Mutating a minibinder against a Mesorhizobium integrase

The target is an integrase from an unclassified Mesorhizobium, possibly just one domain of it: MSKRDRELITELKAVLISQQYSPVVIRNYCAYAQEFLDCLAQRKILVADVTKARVERYLCDAIALFRRHRGRRPGPRWQQIPCAGIHALLRLVQGQWPPAPKATCAADALRFTICDEYETWLREERGFARPSIDAFLSEARHFLAWQLERCGANDLRIWASATSTGIWTCVR

The starting minibinder is: SEELEKKFDQQYYEIFRQHVDAIKNGNTTVTARQIFDEAAEKAGLSEEDANLVREPRIGFIAFLLRKFLGIQ

The predicted pose of the binder on its target:
């Protein structure tokens, strides 16, 4: 483990103490952050260059390793604590984590805008609680994914071409 | 049931698109609930299957109609 990695873990601990986390949580978050840093070092990946896909791959590999050693899959809560520790480290290093979603094409940008505005409408105009908002967004994402898969980005533009007053600024 | 869901999604999109075109041409007598009910009927969805997704899907149709097509 490098000197920089030790300095990062020391800094993470200080941040978590300042945010009034319990000693048990701080110990666990730092241990999982340390394991993640060791994995990055073995693969020669800088922590500043870590992507969302890399974290997802790491957690998938950790599940596979758990299954190999224990003979069964871990429970759903097993990932929550390692994930939280890794996220705390990445927020320290990168400033924001998870990163804001980046559209890879015009269709992605449109879908993200629709979902963001739908969430805002559900919260501010309809007054829904978070669990209900999550359920409604899940169905909206399902519909939009189906539409994109079947009909392509051009069919989503049918909705945006409600001529000159569309909510979808990304199609202007 | 996966095949039935795909059939419903196809009917839902087709029916919704037909109403969007009519709305753009000045016909605004349809509601989000009517669009959902028509799609569920044409897809052959049972009442039980329709109820699993009814309110979240009607909510999204209503949002689309309101925000992008000026209805209600």

All structures here are computer models, and all effects on binding are predicted from them rather than measured.

1. The starting design is the first parent, and its Phe16, in helix 1, rests against target Trp159. What does Phe16Tyr do to predicted binding? It impairs it. No reliable binding pose emerges, perhaps because the added hydroxyl suits a nonpolar contact poorly.

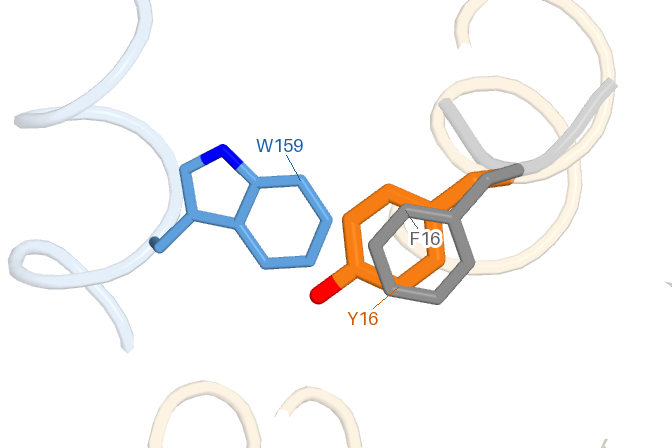
Phe16Tyr is overlaid near target Trp159, with the old side chain gray, the new one orange and target residues blue. These views use one predicted model apiece and draw its polar contacts as dashes; the discussion ignores those that don't recur across predictions.

2. Binder Arg17 lies against target Ile158. In helix 3, Glu55 grazes target Phe136, Arg57 forms a salt bridge with Glu139, and Leu69 grazes Ala162. If built, would Arg17Lys+Glu55Leu+Arg57Pro+Leu69Met beat the parent? Probably not; it is predicted to fall far short. Its placement is uncertain. A new proline may disturb helix 3, though no mutation is isolated.

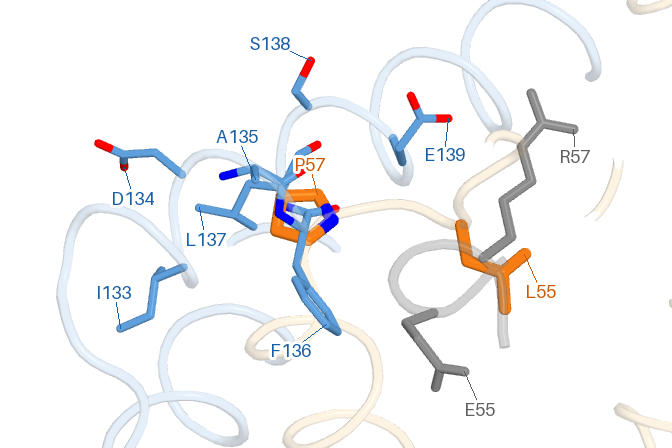
Glu55Leu and Arg57Pro are overlaid near target Phe136 and Glu139.

3. Binder Asp9 hydrogen-bonds to target His142 and touches Trp146, while Glu55 skims Phe136. Phe60 nestles among target Ile114, Tyr118, Ala140, Phe143 and Leu144, and Phe63 meets Glu117, Tyr118 and Trp121. Would Asp9Leu+Glu55Ile+Phe60Glu+Phe63Trp bind better or worse? Far worse, the prediction says, with no dependable pose. One likely cause is a charge in Phe60's hydrophobic pocket.

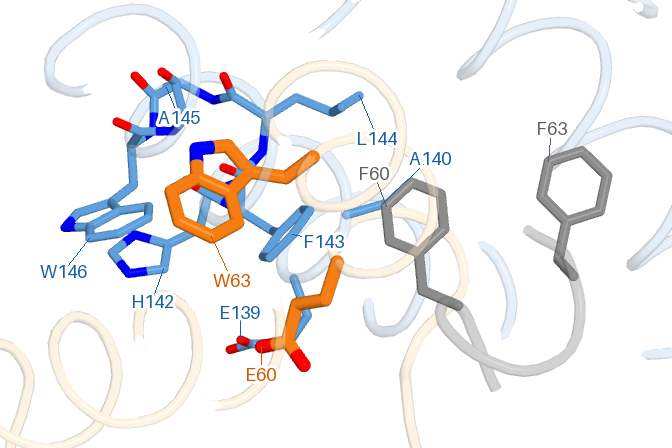
Phe60Glu and Phe63Trp are overlaid, with target Ala140, Phe143 and Leu144 drawn.

4. Binder Tyr13 contacts target Trp146, Gln147 and Cys151 and hydrogen-bonds to Asp155; Lys67 has no steady partner. Is predicted binding lower or higher after Tyr13Leu+Lys67Leu? Much lower. The model cannot settle on a pose. Leucine lacks tyrosine's ring and hydrogen-bond donor, which may matter, although Lys67Leu could contribute.

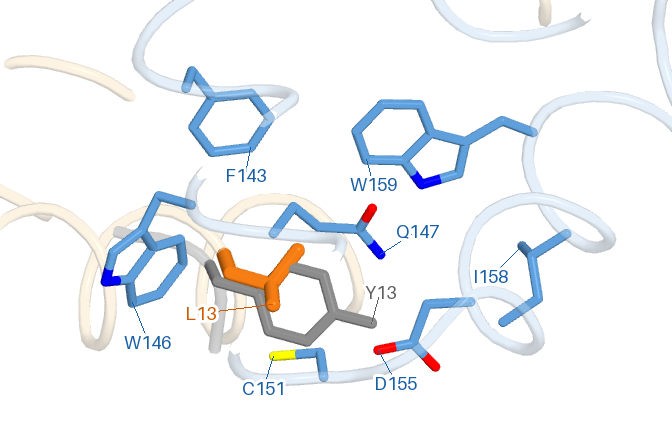
Tyr13Leu is shown with target Trp146, Gln147 and Asp155.

5. Binder His19 makes no lasting target contact, and Arg57 pairs with target Glu139. How does His19Lys+Arg57Met affect predicted binding? It improves it, and this candidate becomes the parent. Lys19 remains unengaged, Met57 lies against Glu139, and binder Asp9 gains a salt bridge to target Arg77. The Glu139 charge pair seems dispensable, but neither mutation can take sole credit.

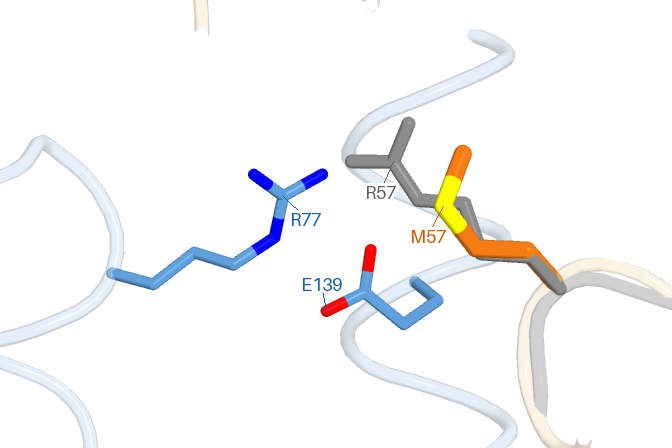
Arg57Met is shown in overlay with target Arg77 and Glu139.

6. Binder Tyr13 now touches target Phe143 as well as its earlier partners, and Pro56 sits against Phe136 and Glu139. Would Tyr13Trp+Pro56Lys outdo the parent? Probably not; it is expected to bind far more weakly. No trustworthy pose appears, and this candidate alone cannot say which mutation is responsible.

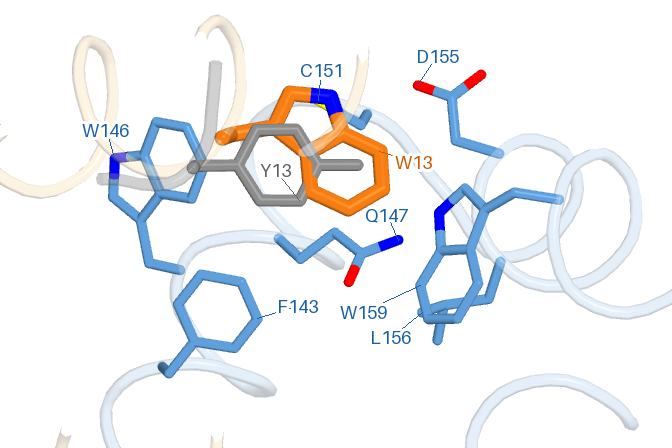
Tyr13Trp is shown with target Phe143, Trp146 and Asp155.

7. Binder Glu2 brushes target Arg73 and Pro76, Glu5 touches Pro76, Arg17 now pairs with Asp155, and Ile61 meets Phe143. Would Glu2Met+Glu5Tyr+Arg17Lys+Ile61Val bind better or worse? Worse, according to the model. Lys17 keeps the salt bridge, but Met2, Tyr5 and Val61 have no steady partners. Binder Lys67 gains a bridge to target Glu117, while Asp9 loses target Arg77 and Phe68 loses target Trp168. Together, these losses may explain the drop.

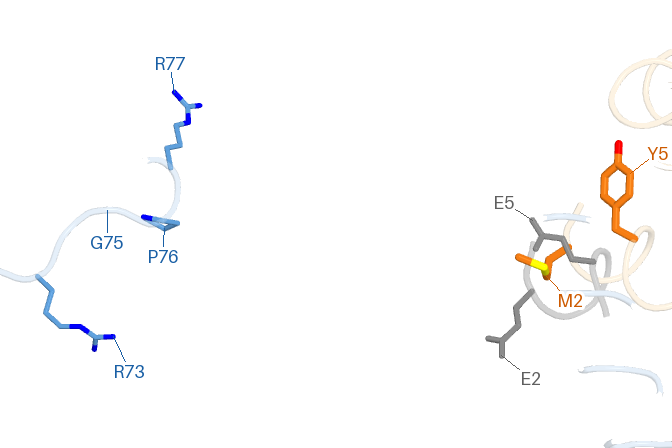
Glu5Tyr and Glu2Met are shown with target Arg73, Pro76 and Arg77.

8. Binder Pro56 rests on target Phe136 and Glu139. Is predicted binding lower or higher with Pro56Lys alone? Far lower, with no convincing pose. This mutation could account for candidate 6 by itself. Proline's compact, rigid ring probably fits here in a way a long side chain cannot, even one opposite in charge to Glu139.

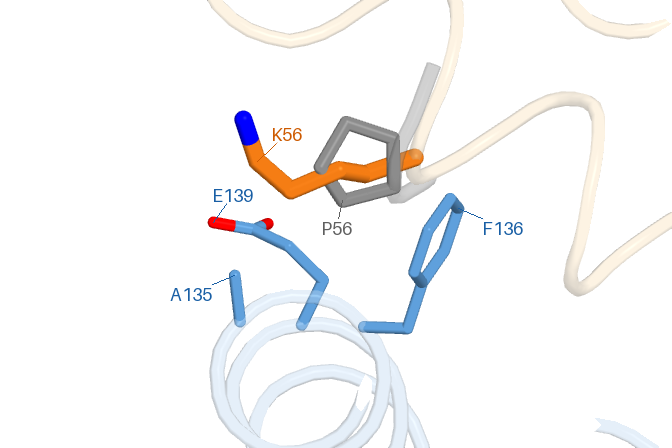
Pro56Lys is shown with target Ala135, Phe136 and Glu139.

9. Binder Asp9 pairs with target Arg77, hydrogen-bonds to His142 and touches Trp146. What does Asp9Asn do to predicted binding? It weakens it. Asn9 lies against target Phe143 and Trp146 without either polar link. New polar contacts form with target Arg150, Glu125 and Glu117, but binder Tyr13 and Phe16 leave Phe143, and Met57 leaves Glu139. Removing the charge may unsettle the wider packing.

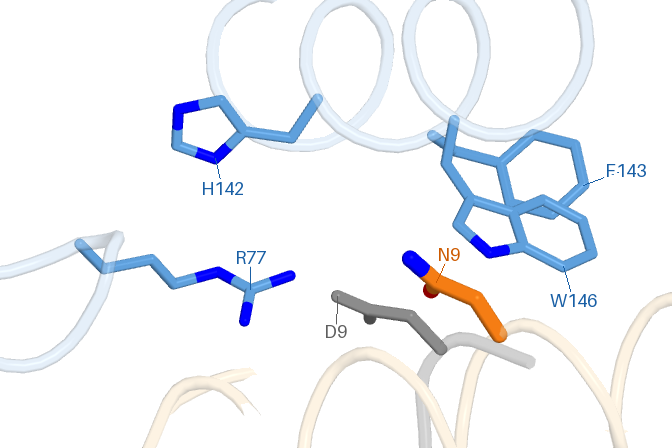
Asp9Asn is shown with target Arg77, His142, Phe143 and Trp146.

10. Binder Lys6 touches target Trp146, Tyr12 touches Phe143, Arg17 pairs with Asp155, and Gly59 barely reaches Tyr118 and Phe136. Would Lys6Glu+Tyr12Leu+Arg17Lys+Gly59Ala beat the parent? Most likely yes, by prediction, so it becomes the parent. Glu6 forms a salt bridge with target Arg150, Leu12 keeps Phe143, Ala59 meets Phe136, and Lys17 has no steady partner. Binder Asp9 trades its polar links for contact with Phe143, which Phe16 leaves. The new charge pair and alanine's helix-favoring methyl may both help, though neither is isolated.

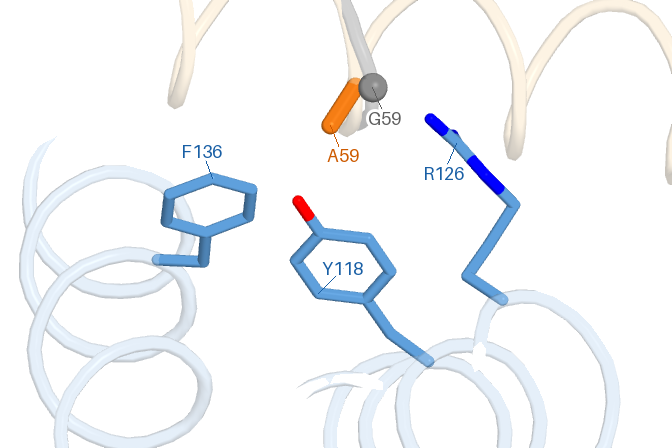
Gly59Ala is shown with target Tyr118, Arg126 and Phe136.

11. Binder Tyr13 fills its site around target Trp146 and now reaches Trp159. Ala59 touches target Phe136, Phe63 meets Glu117, Tyr118 and Trp121, and Phe68 touches Trp159. Would Tyr13Ile+Ala59Trp+Phe63Lys+Phe68His bind better or worse? Much worse, the model suggests, and its placement is unresolved. Lost aromatic packing and crowding at position 59 are both plausible causes.

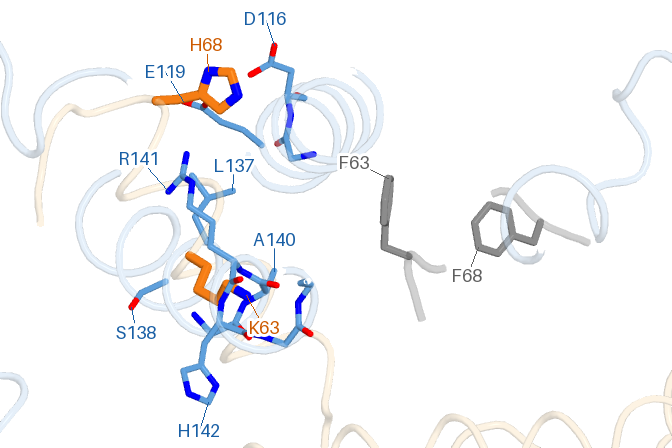
Phe68His and Phe63Lys are overlaid, with target Glu119, Ala140 and Phe143 among the residues drawn.

12. Binder Val30 sits in a loop without steady target contact. Is predicted binding lower or higher after Val30Ile? Neither; it is essentially the same, and the parent stays. Ile30 is also away from the interface, which probably explains the tie, although binder Met57 regains contact with target Glu139.

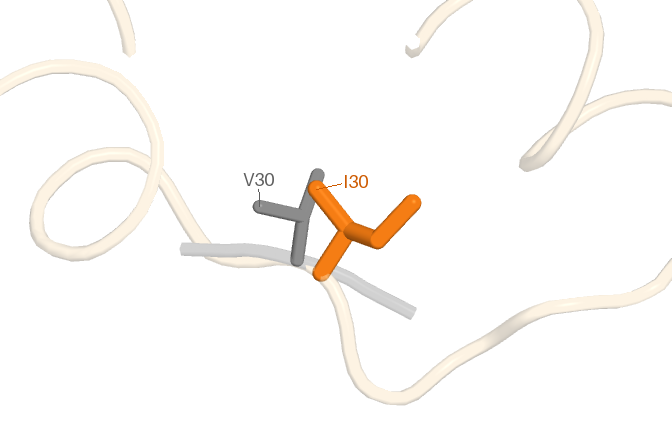
Val30Ile is shown with no target residue close enough to draw.

13. Binder Ser1 and Lys24 have no steady partners, Pro56 rests on target Phe136 and Glu139, and Ala62 grazes Trp121. How does Ser1Gln+Lys24Leu+Pro56Met+Ala62Ile affect predicted binding? It impairs it severely, leaving no reliable pose. Given candidate 8, losing the proline is the leading suspect.

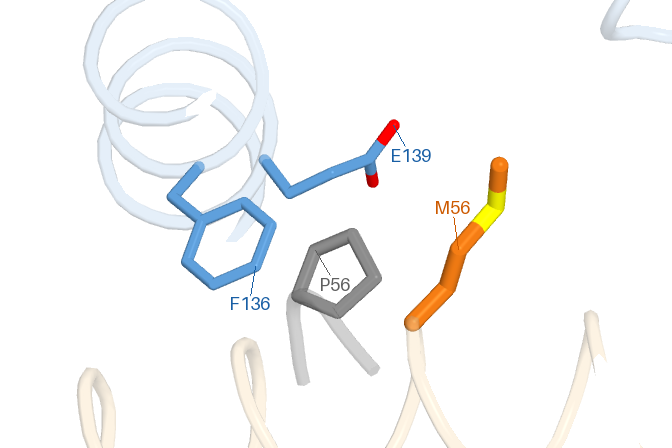
Pro56Met is overlaid near target Phe136 and Glu139.

14. Binder Phe16 touches target Trp159, Val53 skims Glu139, Pro56 sits on Phe136 and Glu139, and Phe60 fills the pocket by Tyr118. Would Phe16Leu+Val53Ser+Pro56Phe+Phe60Glu surpass the parent? Probably not; its computed binding is far poorer. The model finds no firm placement. Bulk at position 56 or buried charge at 60 might each suffice.

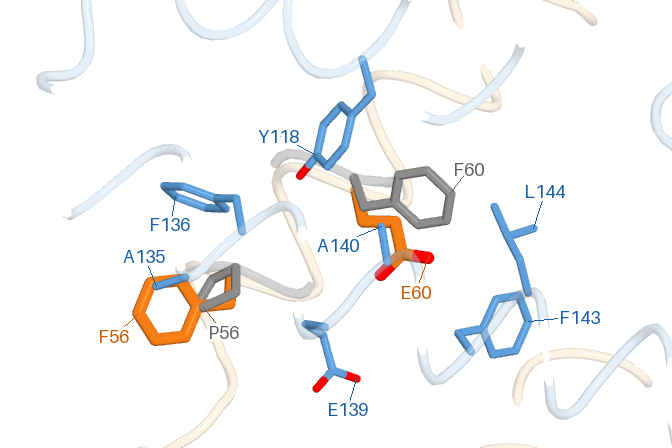
Phe60Glu and Pro56Phe are shown with target Tyr118, Phe136, Glu139 and Phe143.

15. Binder Ala59 lies against target Phe136. Would Ala59Asp bind better or worse? Worse, the prediction indicates. Asp59 keeps that contact and adds a salt bridge to target Arg126. The bridge presumably fails to repay the cost of placing a charged, poor helix former beside an aromatic ring.

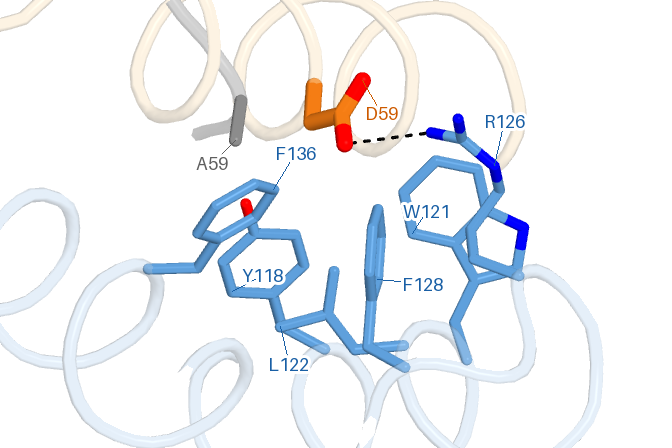
Ala59Asp is shown with target Tyr118, Arg126 and Phe136.

16. Binder Asp9 touches target Phe143 and Trp146, and Tyr13 shares those partners and hydrogen-bonds to Asp155. Phe60 occupies the pocket by target Tyr118, and Arg66 leans on Trp121. Is predicted binding lower or higher after Asp9Val+Tyr13Asn+Phe60His+Arg66Leu? Far lower, with no credible pose. Smaller, more polar residues at 13 and 60 probably weaken the anchoring of helices 1 and 3.

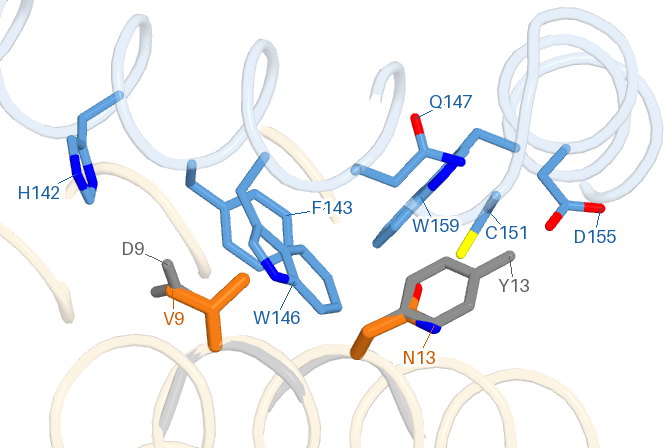
Tyr13Asn and Asp9Val are overlaid near target Phe143, Trp146 and Asp155.

17. Binder Gln10 touches target Trp146, and Lys67 pairs with Glu117. What does Gln10Leu+Lys67Phe do to predicted binding? Essentially nothing, so the parent stays. Leu10 keeps target Trp146, and Phe67 lies against Ile114, Glu117 and Trp168. Binder Phe60 gains target Phe143, while Leu64 loses Trp159. The added packing may simply offset the lost contacts.

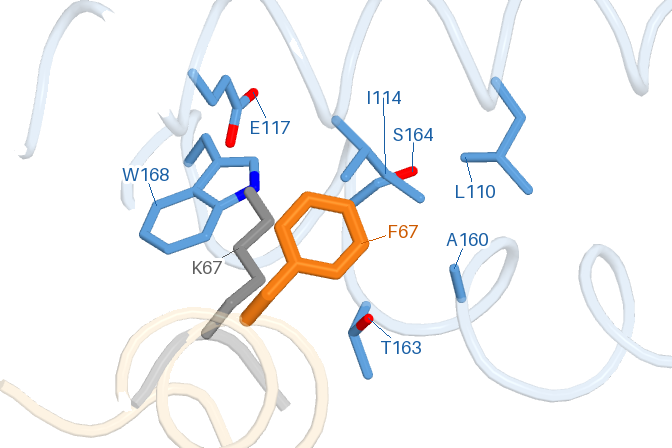
Lys67Phe is shown with target Ile114, Glu117 and Trp168.

18. Binder Tyr13 contacts target Phe143, Trp146, Gln147, Cys151 and Trp159 and hydrogen-bonds to Asp155. Would Tyr13Trp alone beat the parent? Most likely yes; predicted binding improves, and the mutation is kept. The pose shifts, and Trp13 retains Phe143, Trp146, Gln147 and the hydrogen bond, trading Cys151 and Trp159 for packing with Asp155 and Leu156. Binder Lys17 pairs with target Asp155, Phe60 gains Phe143, and Phe63 gains Trp159 as Phe16 loses it. The indole probably helps by offering a broader ring that still donates a hydrogen bond, a benefit Pro56Lys may have masked in candidate 6.

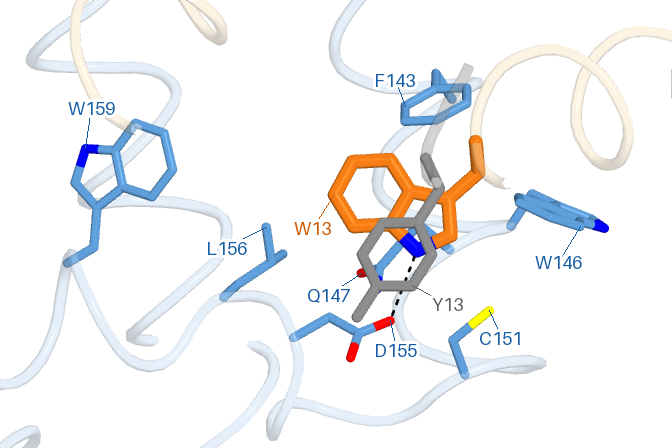
Tyr13Trp is shown with target Phe143, Trp146, Asp155 and Leu156.

Candidate 18 is the best design overall, with a confidently modelled interface and far better predicted binding than the start. It carries Lys6Glu+Tyr12Leu+Tyr13Trp+Arg17Lys+His19Lys+Arg57Met+Gly59Ala.

Its sequence is: SEELEEKFDQQLWEIFKQKVDAIKNGNTTVTARQIFDEAAEKAGLSEEDANLVREPMIAFIAFLLRKFLGIQ

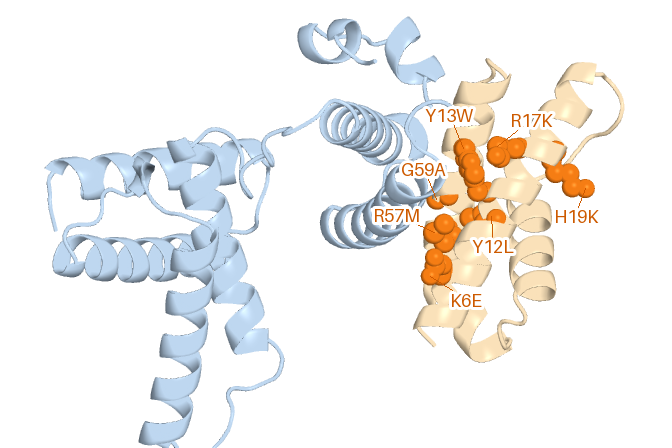
The final complex is shown with the target pale blue, the binder pale orange and side chains that differ from the start as orange spheres.

The predictions favor aromatic anchors on binder helices 1 and 3. Position 13 does best with tryptophan, which lies against target Phe143 and Trp146 and hydrogen-bonds to Asp155. Phe60 fills the hydrophobic pocket by target Tyr118, Phe63 meets Trp121, and Leu64 and Phe68 cover Trp159, though none of these was mutated alone. Beside target Phe136, the favored residues are compact: proline at 56 and alanine at 59.

Around this core, the favored design pairs binder Glu6 with target Arg150, Lys17 with Asp155, and Lys67 with Glu117. Such bridges appear secondary, since Met57 and Phe67 do without them and Asp59 adds one yet fares worse. The predictions argue against Pro56Lys, Ala59Asp, Phe16Tyr and Asp9Asn individually. On evidence from combined mutations only, they also discourage other replacements for Pro56, polar residues at 60 and nonaromatic ones at 13.